A minibinder against pyridoxal kinase from Strongyloidea

The starting design is a 65-residue minibinder that lays its first strand and first helix against pyridoxal kinase from Strongyloidea. Every structure and effect described here is computed, and none has been confirmed by experiment.

Target sequence: MTVEEALRKEQNKAVLSIQSHVVHGYAGNKASVFPLQLNGFEVDPINSVQFSNHAGNVEFLTLPKRYKYVKGQRLTNVELTELYDGLKLNAINEYSFILTGYCGNVAFLNKIADIVKDLKTTIRL

Starting design: MIENNIIFSNNEELAIKLAIILIEFYAKQTGKDSDPRAYIYSFDKDEIKAYLVDYKGGKIYIYEL

In silico complex, binder last:
Amino acid sequence: MTVEEALRKEQNKAVLSIQSHVVHGYAGNKASVFPLQLNGFEVDPINSVQFSNHAGNVEFLTLPKRYKYVKGQRLTNVELTELYDGLKLNAINEYSFILTGYCGNVAFLNKIADIVKDLKTTIRL
Amino acid sequence: MIENNIIFSNNEELAIKLAIILIEFYAKQTGKDSDPRAYIYSFDKDEIKAYLVDYKGGKIYIYEL
Repeated sequence: MTVEEALRKEQNKAVLSIQSHVVHGYAGNKASVFPLQLNGFEVDPINSVQFSNHAGNVEFLTLPKRYKYVKGQRLTNVELTELYDGLKLNAINEYSFILTGYCGNVAFLNKIADIVKDLKTTIRL
Repeated sequence: MIENNIIFSNNEELAIKLAIILIEFYAKQTGKDSDPRAYIYSFDKDEIKAYLVDYKGGKIYIYEL
């Protein structure tokens, strides 16, 4: 193994993180990207949702506060596929870690599983 | 109610470290009694292994599943 190969192997700390985002507060990607980057991971976030704030039953884990309302957008399985296809077409879908924390529905979960399968073959190369 | 952290990786050792970083950060945000956890599915060295990384009473516990 060459020095260049050893350095490449040591620095492959790339994370594809498919989690929530909130404008106010901390949840999902907003809570995880910062501590991981401080520890030398390169985090590429895909925001499974973009909400104004945390939902009551989800966000109590990060902050002891309950909000009456939440507004925002949910990423669809088609939109997730488009984002991943863009990474793949540019040959930048090179990750050693896939992190997920929010699972909105079965179709979205199935797309995450497809991405894991695709990266499993890529990671081994 | 507790959001699961699920990690898929070809690097077992770093995946465990990643899980600990997230769990300790979540525990700091929500306090010791929140019991955050992470599931790891490792494909390291052509072996498929699963781990649960758990936080209870201020301590990290790692279980092979």

The binder's strand pairs with a target strand, the backbones of Ile6 and Phe8 hydrogen-bonding to the target's Thr100 and Ile98. From the binder's helix, Leu14, Ala15, Leu18, Ile21, Leu22 and Phe25 cover a largely hydrophobic surface formed by the target's Pro35, Leu36, Phe41, Phe97 and Leu99. Each mutant is made from the working design, the best so far, and compared with it. Changes carry forward only where stated.

I7F, in the binder's first strand, is predicted to bind much more weakly. Ile7 only grazes the target's Phe97, Ile98 and Leu99. The phenylalanine rests on Leu99, but the binder's Ile21 loses the target's Pro35. The larger ring may wedge the helix away from its seat.

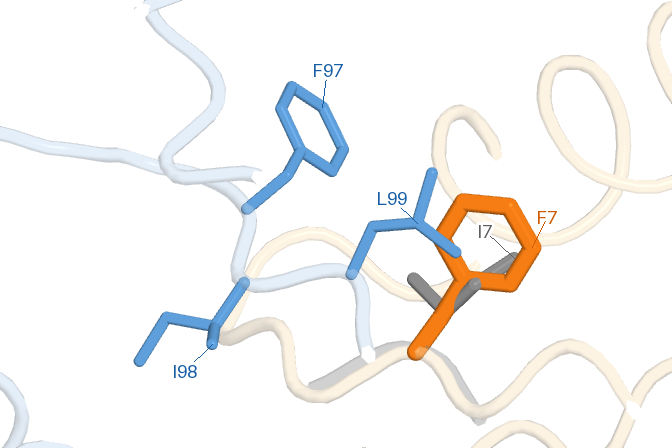
I7F beside the target's Phe97, Ile98 and Leu99, with the old side chain gray, the new one orange and target residues blue. Throughout, dashed lines are the polar contacts of just the one model drawn; the text counts only contacts that most of the models share.

For L22F+Y26D, both in the first helix, the predicted effect is strongly negative. Leu22 lies against the target's Ser32, Leu36 and Leu99, and phenylalanine gives up Leu36. The binder's Tyr26 brushes the target's Gln19, Ala31 and Ser32, while aspartate finds no lasting partner. A poorly fitting ring or an unpaired charge could be responsible.

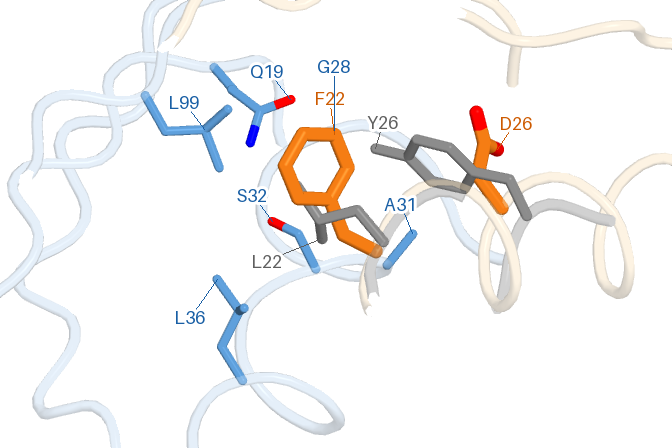
L22F+Y26D with the target's Gln19, Ala31, Ser32, Leu36 and Leu99.

T30S, at the end of that helix, is predicted to be harmless. Threonine skims the target's Phe60 and Leu61, and serine skims Glu59 and Phe60. Neither small side chain engages this loop firmly, so the missing methyl group probably has little to contribute.

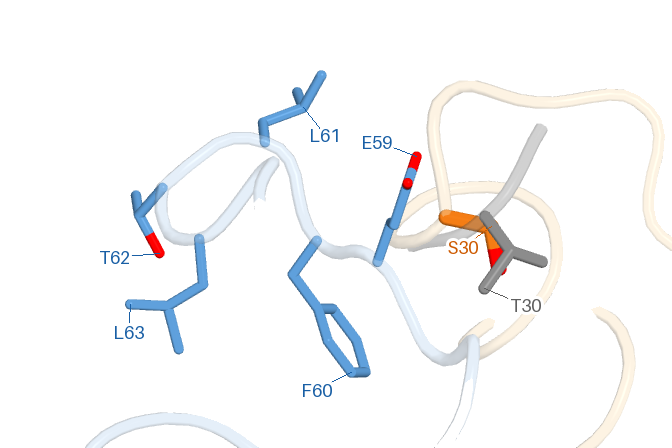
T30S near the target's Glu59, Phe60 and Leu61.

With F25Y, predicted binding is about the same. This helix residue keeps its ring on the target's Pro35 and, as tyrosine, also reaches Phe34. The added hydroxyl makes no hydrogen bond to the target, which suggests that the ring does the work.

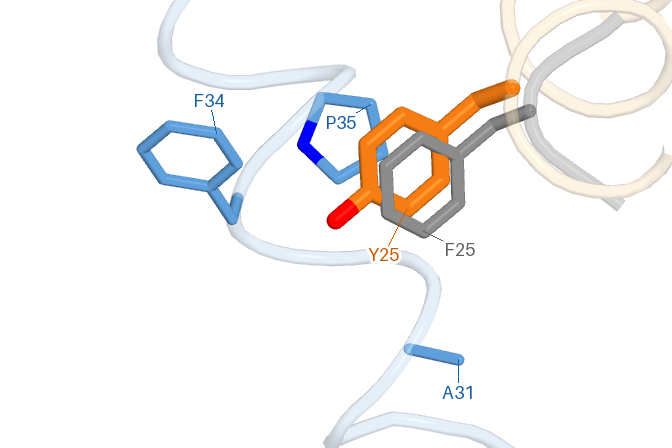
F25Y against the target's Phe34 and Pro35.

Y26H has little predicted effect. The binder's tyrosine has only glancing contact with the target's Gln19, Ala31 and Ser32, and histidine has none that persists. In this design the position seems to contribute little, and a smaller, mostly uncharged ring is tolerated.

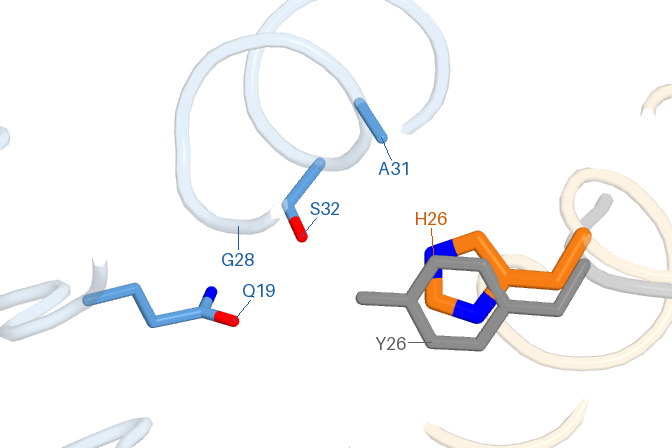
Y26H near the target's Gln19, Ala31 and Ser32.

I6E is predicted to be very harmful. Ile6 both pairs with and leans on the target's Thr100, whereas glutamate holds no contact. The binder shifts, its Phe8 loses the backbone bond to Ile98 and the packing on Ile98 and Val116, and its Lys17 approaches the like-charged Lys13 of the target. A charged, unbranched side chain here appears to undo the strand pairing.

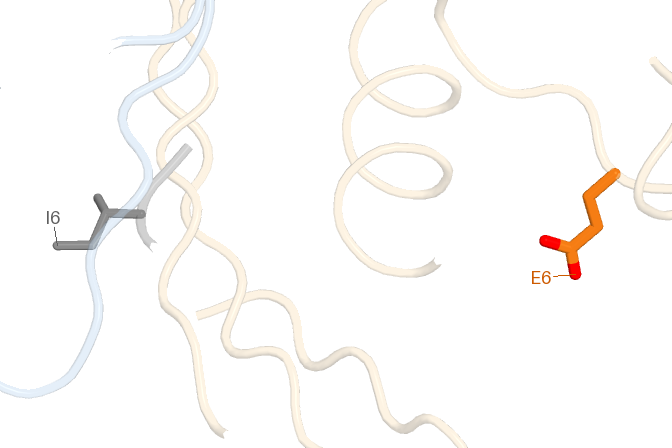
I6E with the old binder laid onto the new pose and no target residue near enough to draw.

Predicted binding is far weaker for M1T+A15V. The binder's terminal Met1 scarcely meets the target's Asn57 and Val58, while Ala15, in the helix, sits against Phe97. The mutant cannot be placed reliably on the target, so there are no new contacts to interpret. Valine may crowd a space that fits alanine, although neither change is tested alone.

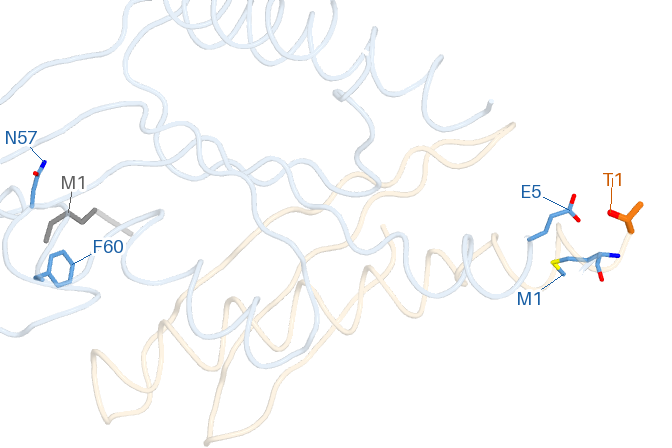
M1T laid onto the earlier design's pose, near the target's Asn57 and Phe60.

The T30F mutant is predicted to bind more tightly. Where threonine only skims the target's Phe60 and Leu61, phenylalanine settles on the target's Tyr26 and Leu63. The binder's Phe25 also gains that tyrosine, its Ile2 meets Glu59, and its Glu3 hydrogen-bonds to Ser20. A large nonpolar side chain seems to reach surface that threonine and serine cannot. This mutant becomes the working design.

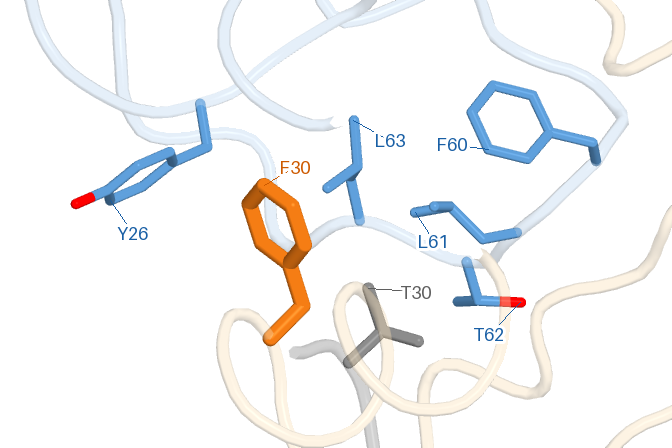
T30F with the target's Tyr26, Phe60, Leu61 and Leu63.

I6T+Q29L is predicted to be helpful. In the strand, threonine keeps the backbone pairing with the target's Thr100 and exchanges isoleucine's packing for further hydrogen bonding to that residue. Unlike glutamate, it retains the branched shape that suits a strand. In the helix, Gln29 lies on the target's Tyr26, and leucine extends that contact to Ala31.

The binder's Asn5 now hydrogen-bonds to Gln19 and packs against Leu99, and its Glu3 moves from Ser20 to the backbone of Tyr102, while Ile2 and Phe25 lose their recent gains. The benefit cannot be assigned to either change, and both join T30F in the working design.

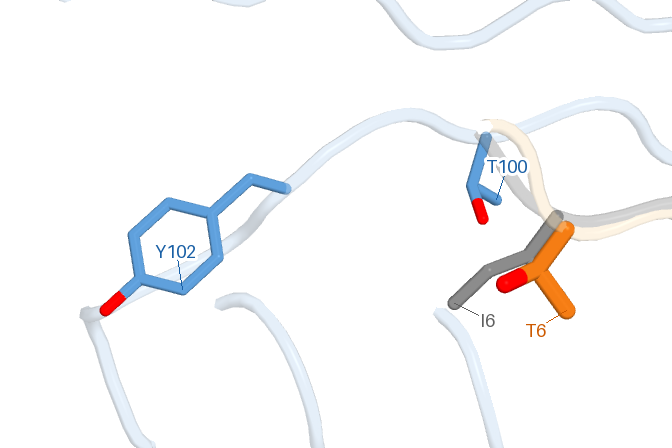
I6T beside the target's Thr100 and Tyr102.

Y26E makes predicted binding weaker. The binder's Tyr26 now rests on the target's Ala31 and Ser32, and glutamate keeps neither contact. The binder's Asn5 also loses Gln19, Leu99 and Thr100. Histidine was tolerated when this position was more loosely engaged, so the cost may reflect the lost packing, the negative charge or both.

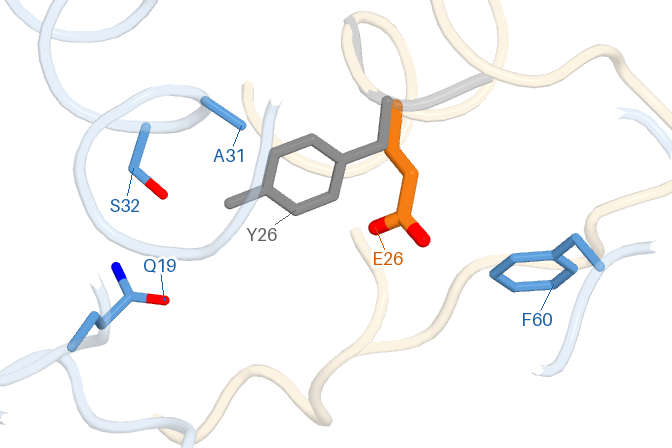
Y26E near the target's Gln19, Ala31 and Ser32.

The predicted effect of L18M+A38V is neutral. In the helix, methionine keeps leucine's contacts with the target's Leu36, Phe41 and Phe97 and adds Val15, but the binder's Ala15 slips off Phe97 and its Glu3 loses the bond to Tyr102. Gains and losses may balance. Position 38, in the second strand, stays clear of the target with either residue.

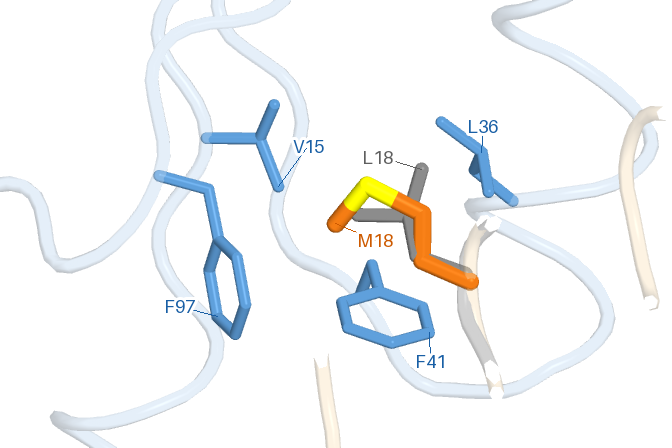
L18M among the target's Val15, Leu36, Phe41 and Phe97.

F25Y, made in the present working design, leaves predicted binding essentially unchanged. Phenylalanine already covers the target's Phe34 and Pro35, and tyrosine does the same. The two rings appear interchangeable on this nonpolar patch.

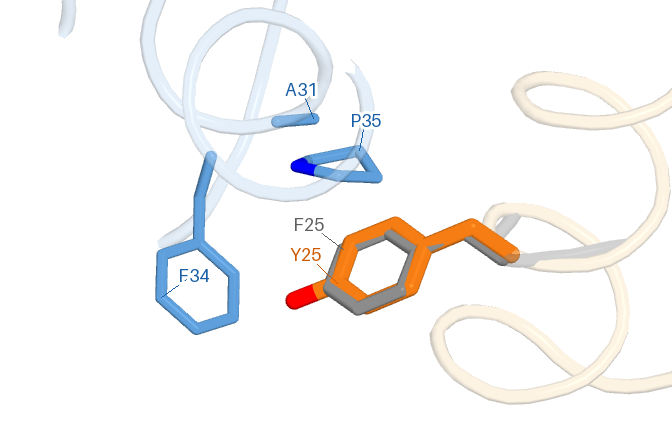
F25Y beside the target's Ala31, Phe34 and Pro35.

N10S+L18M is predicted to bind about as well as the working design. Position 10, in the loop between strand and helix, stays at the margin: asparagine brushes the target's Ser96, and serine brushes Arg124 and Leu125 as well. Met18 again adds the target's Val15 while the binder's Ala15 loses Phe97, an apparently even trade.

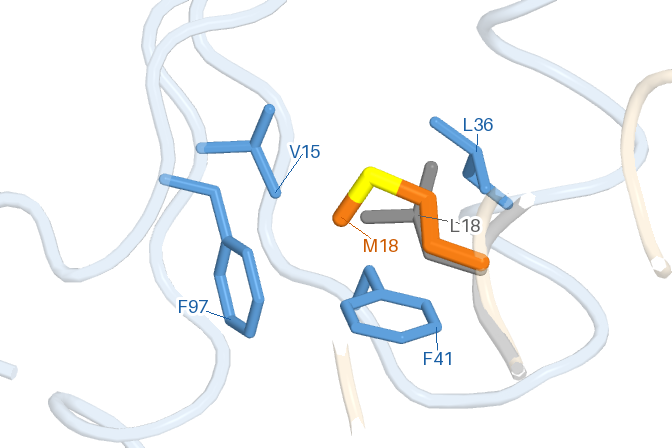
L18M with the target's Val15, Leu36, Phe41 and Phe97.

L22F+F30A is predicted to bind much more weakly. Phe22 again keeps the target's Ser32 and Leu99 but misses Leu36. Alanine at position 30 abandons the ring's contacts with the target's Tyr26 and Ala31, and the binder's own Tyr26 loses Ser32. Removing the phenylalanine that helped earlier probably accounts for some of the drop, and a misfit at position 22 may add to it.

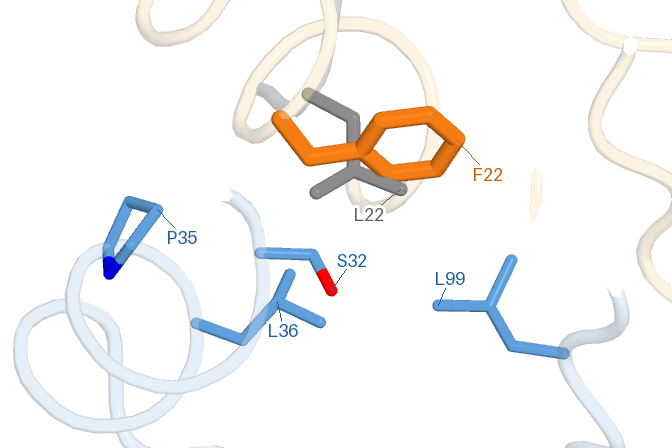
L22F with the target's Ser32, Pro35, Leu36 and Leu99.

E3Q+F25Y makes no appreciable difference to predicted binding. Glu3, in the N-terminal loop, lies on the target's Gly101 and Tyr102 and hydrogen-bonds to the latter's backbone, all of which glutamine gives up. Tyr25 retains the target's Phe34 and Pro35. The binder's Asn10 gains hydrogen bonds with Ser96, which may offset the loss at the other end of the strand.

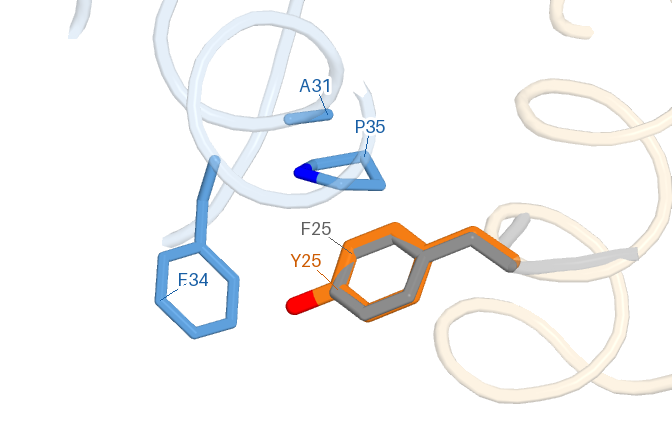
F25Y next to the target's Phe34 and Pro35.

M1Q is predicted to be neither helpful nor harmful. Methionine only grazes the target's Thr62, and glutamine has no stable contact. The binder's Glu3 loses its bond to Tyr102 without evident cost, as might be expected of a loosely held terminus.

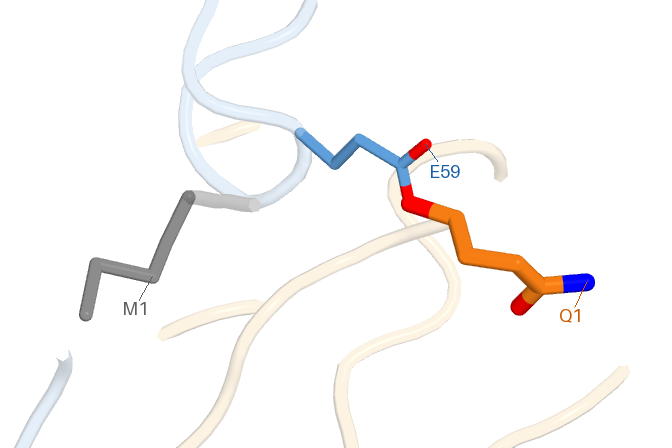
M1Q near the target's Glu59, with the old binder laid onto the new pose.

With L18M alone, predicted binding holds level. Methionine once more adds the target's Val15 to Leu36, Phe41 and Phe97, while the binder's Ala15 and Glu3 lose their contact with Phe97 and bond to Tyr102, respectively. This hydrophobic pocket seems to accept either flexible aliphatic side chain.

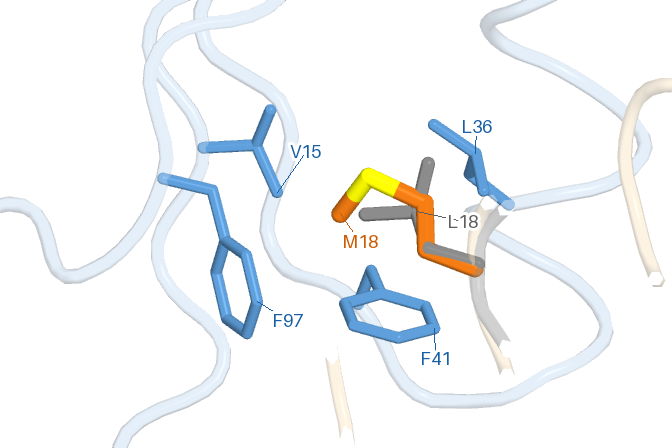
L18M in the pocket of the target's Val15, Leu36, Phe41 and Phe97.

For I21Y+D46Q, the predicted effect is negative. Ile21, in the helix, packs against the target's Pro35 and Asn39. Tyrosine hydrogen-bonds to both and also reaches Glu4 and Leu7, but the binder's Leu14 leaves Lys13 and its Ala15 leaves Phe97. Loop residue 46 has no lasting contact before or after, although it paired with the target's Arg124 in the starting design. The bulky ring may unsettle the helix despite its added contacts, but its effect is not isolated.

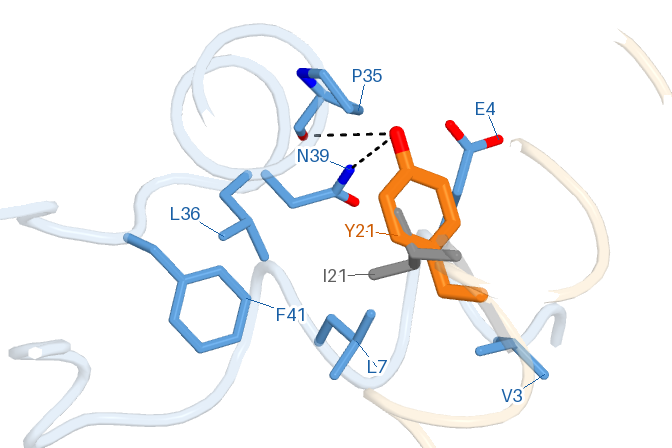
I21Y with the target's Glu4, Leu7, Pro35 and Asn39.

E3I+N4H, both in the N-terminal loop, is predicted to be harmless. Isoleucine drops glutamate's contacts with the target's Gly101 and Tyr102, and histidine, like Asn4, merely skirts Thr100 and Gly101, now with Tyr102. The binder's Asn10 gains a backbone bond to Ser96. The contacts of Glu3 again look dispensable.

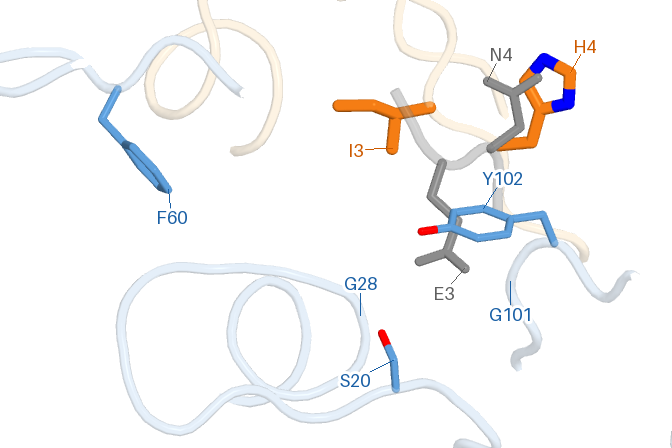
E3I+N4H near the target's Ser20, Gly101 and Tyr102.

The best design overall carries I6T+Q29L+T30F. Its modelled interface is a confident one, and it is predicted to bind more tightly than the starting design.

Final design: MIENNTIFSNNEELAIKLAIILIEFYAKLFGKDSDPRAYIYSFDKDEIKAYLVDYKGGKIYIYEL

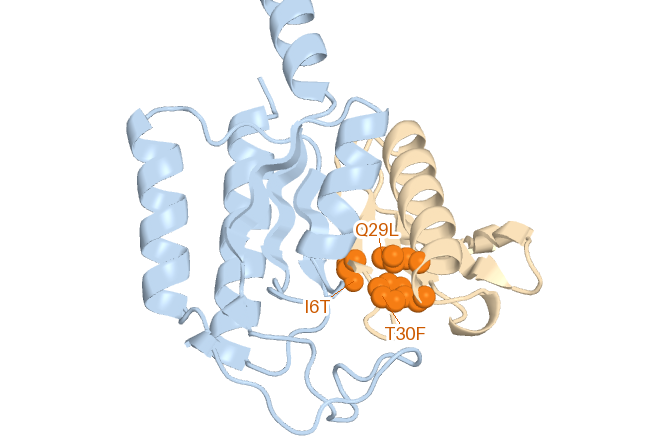
The whole final complex, with the target pale blue, the binder pale orange and the side chains that differ from the start as orange spheres.

The predictions favor a binder that pairs a strand with the target's Ile98 and Thr100 and seats a hydrophobic helix beside it. The strand is served by isoleucine or threonine at position 6, isoleucine at 7, and Phe8 against the target's Ile98 and Val116. The helix is served by Leu14 and a small Ala15 on the target's Phe97, leucine or methionine at 18, Ile21 and Leu22 on the target's Pro35 and Leu36 respectively, and either phenylalanine or tyrosine at 25. At its far end, the binder's Tyr26 covers Ala31 and Ser32, while Leu29 and Phe30 cover the target's Tyr26 and Ala31. Phe30 is the one gain traced to a single change.

The predictions disfavor glutamate at binder positions 6 and 26 and phenylalanine at 7. Larger residues at 15, 21 and 22, and alanine at 30, are also suspect, though each is seen only alongside another change. Positions 3, 4, 10 and 38 accept the substitutions tried, as does position 1 with glutamine, with no predicted gain or loss in binding.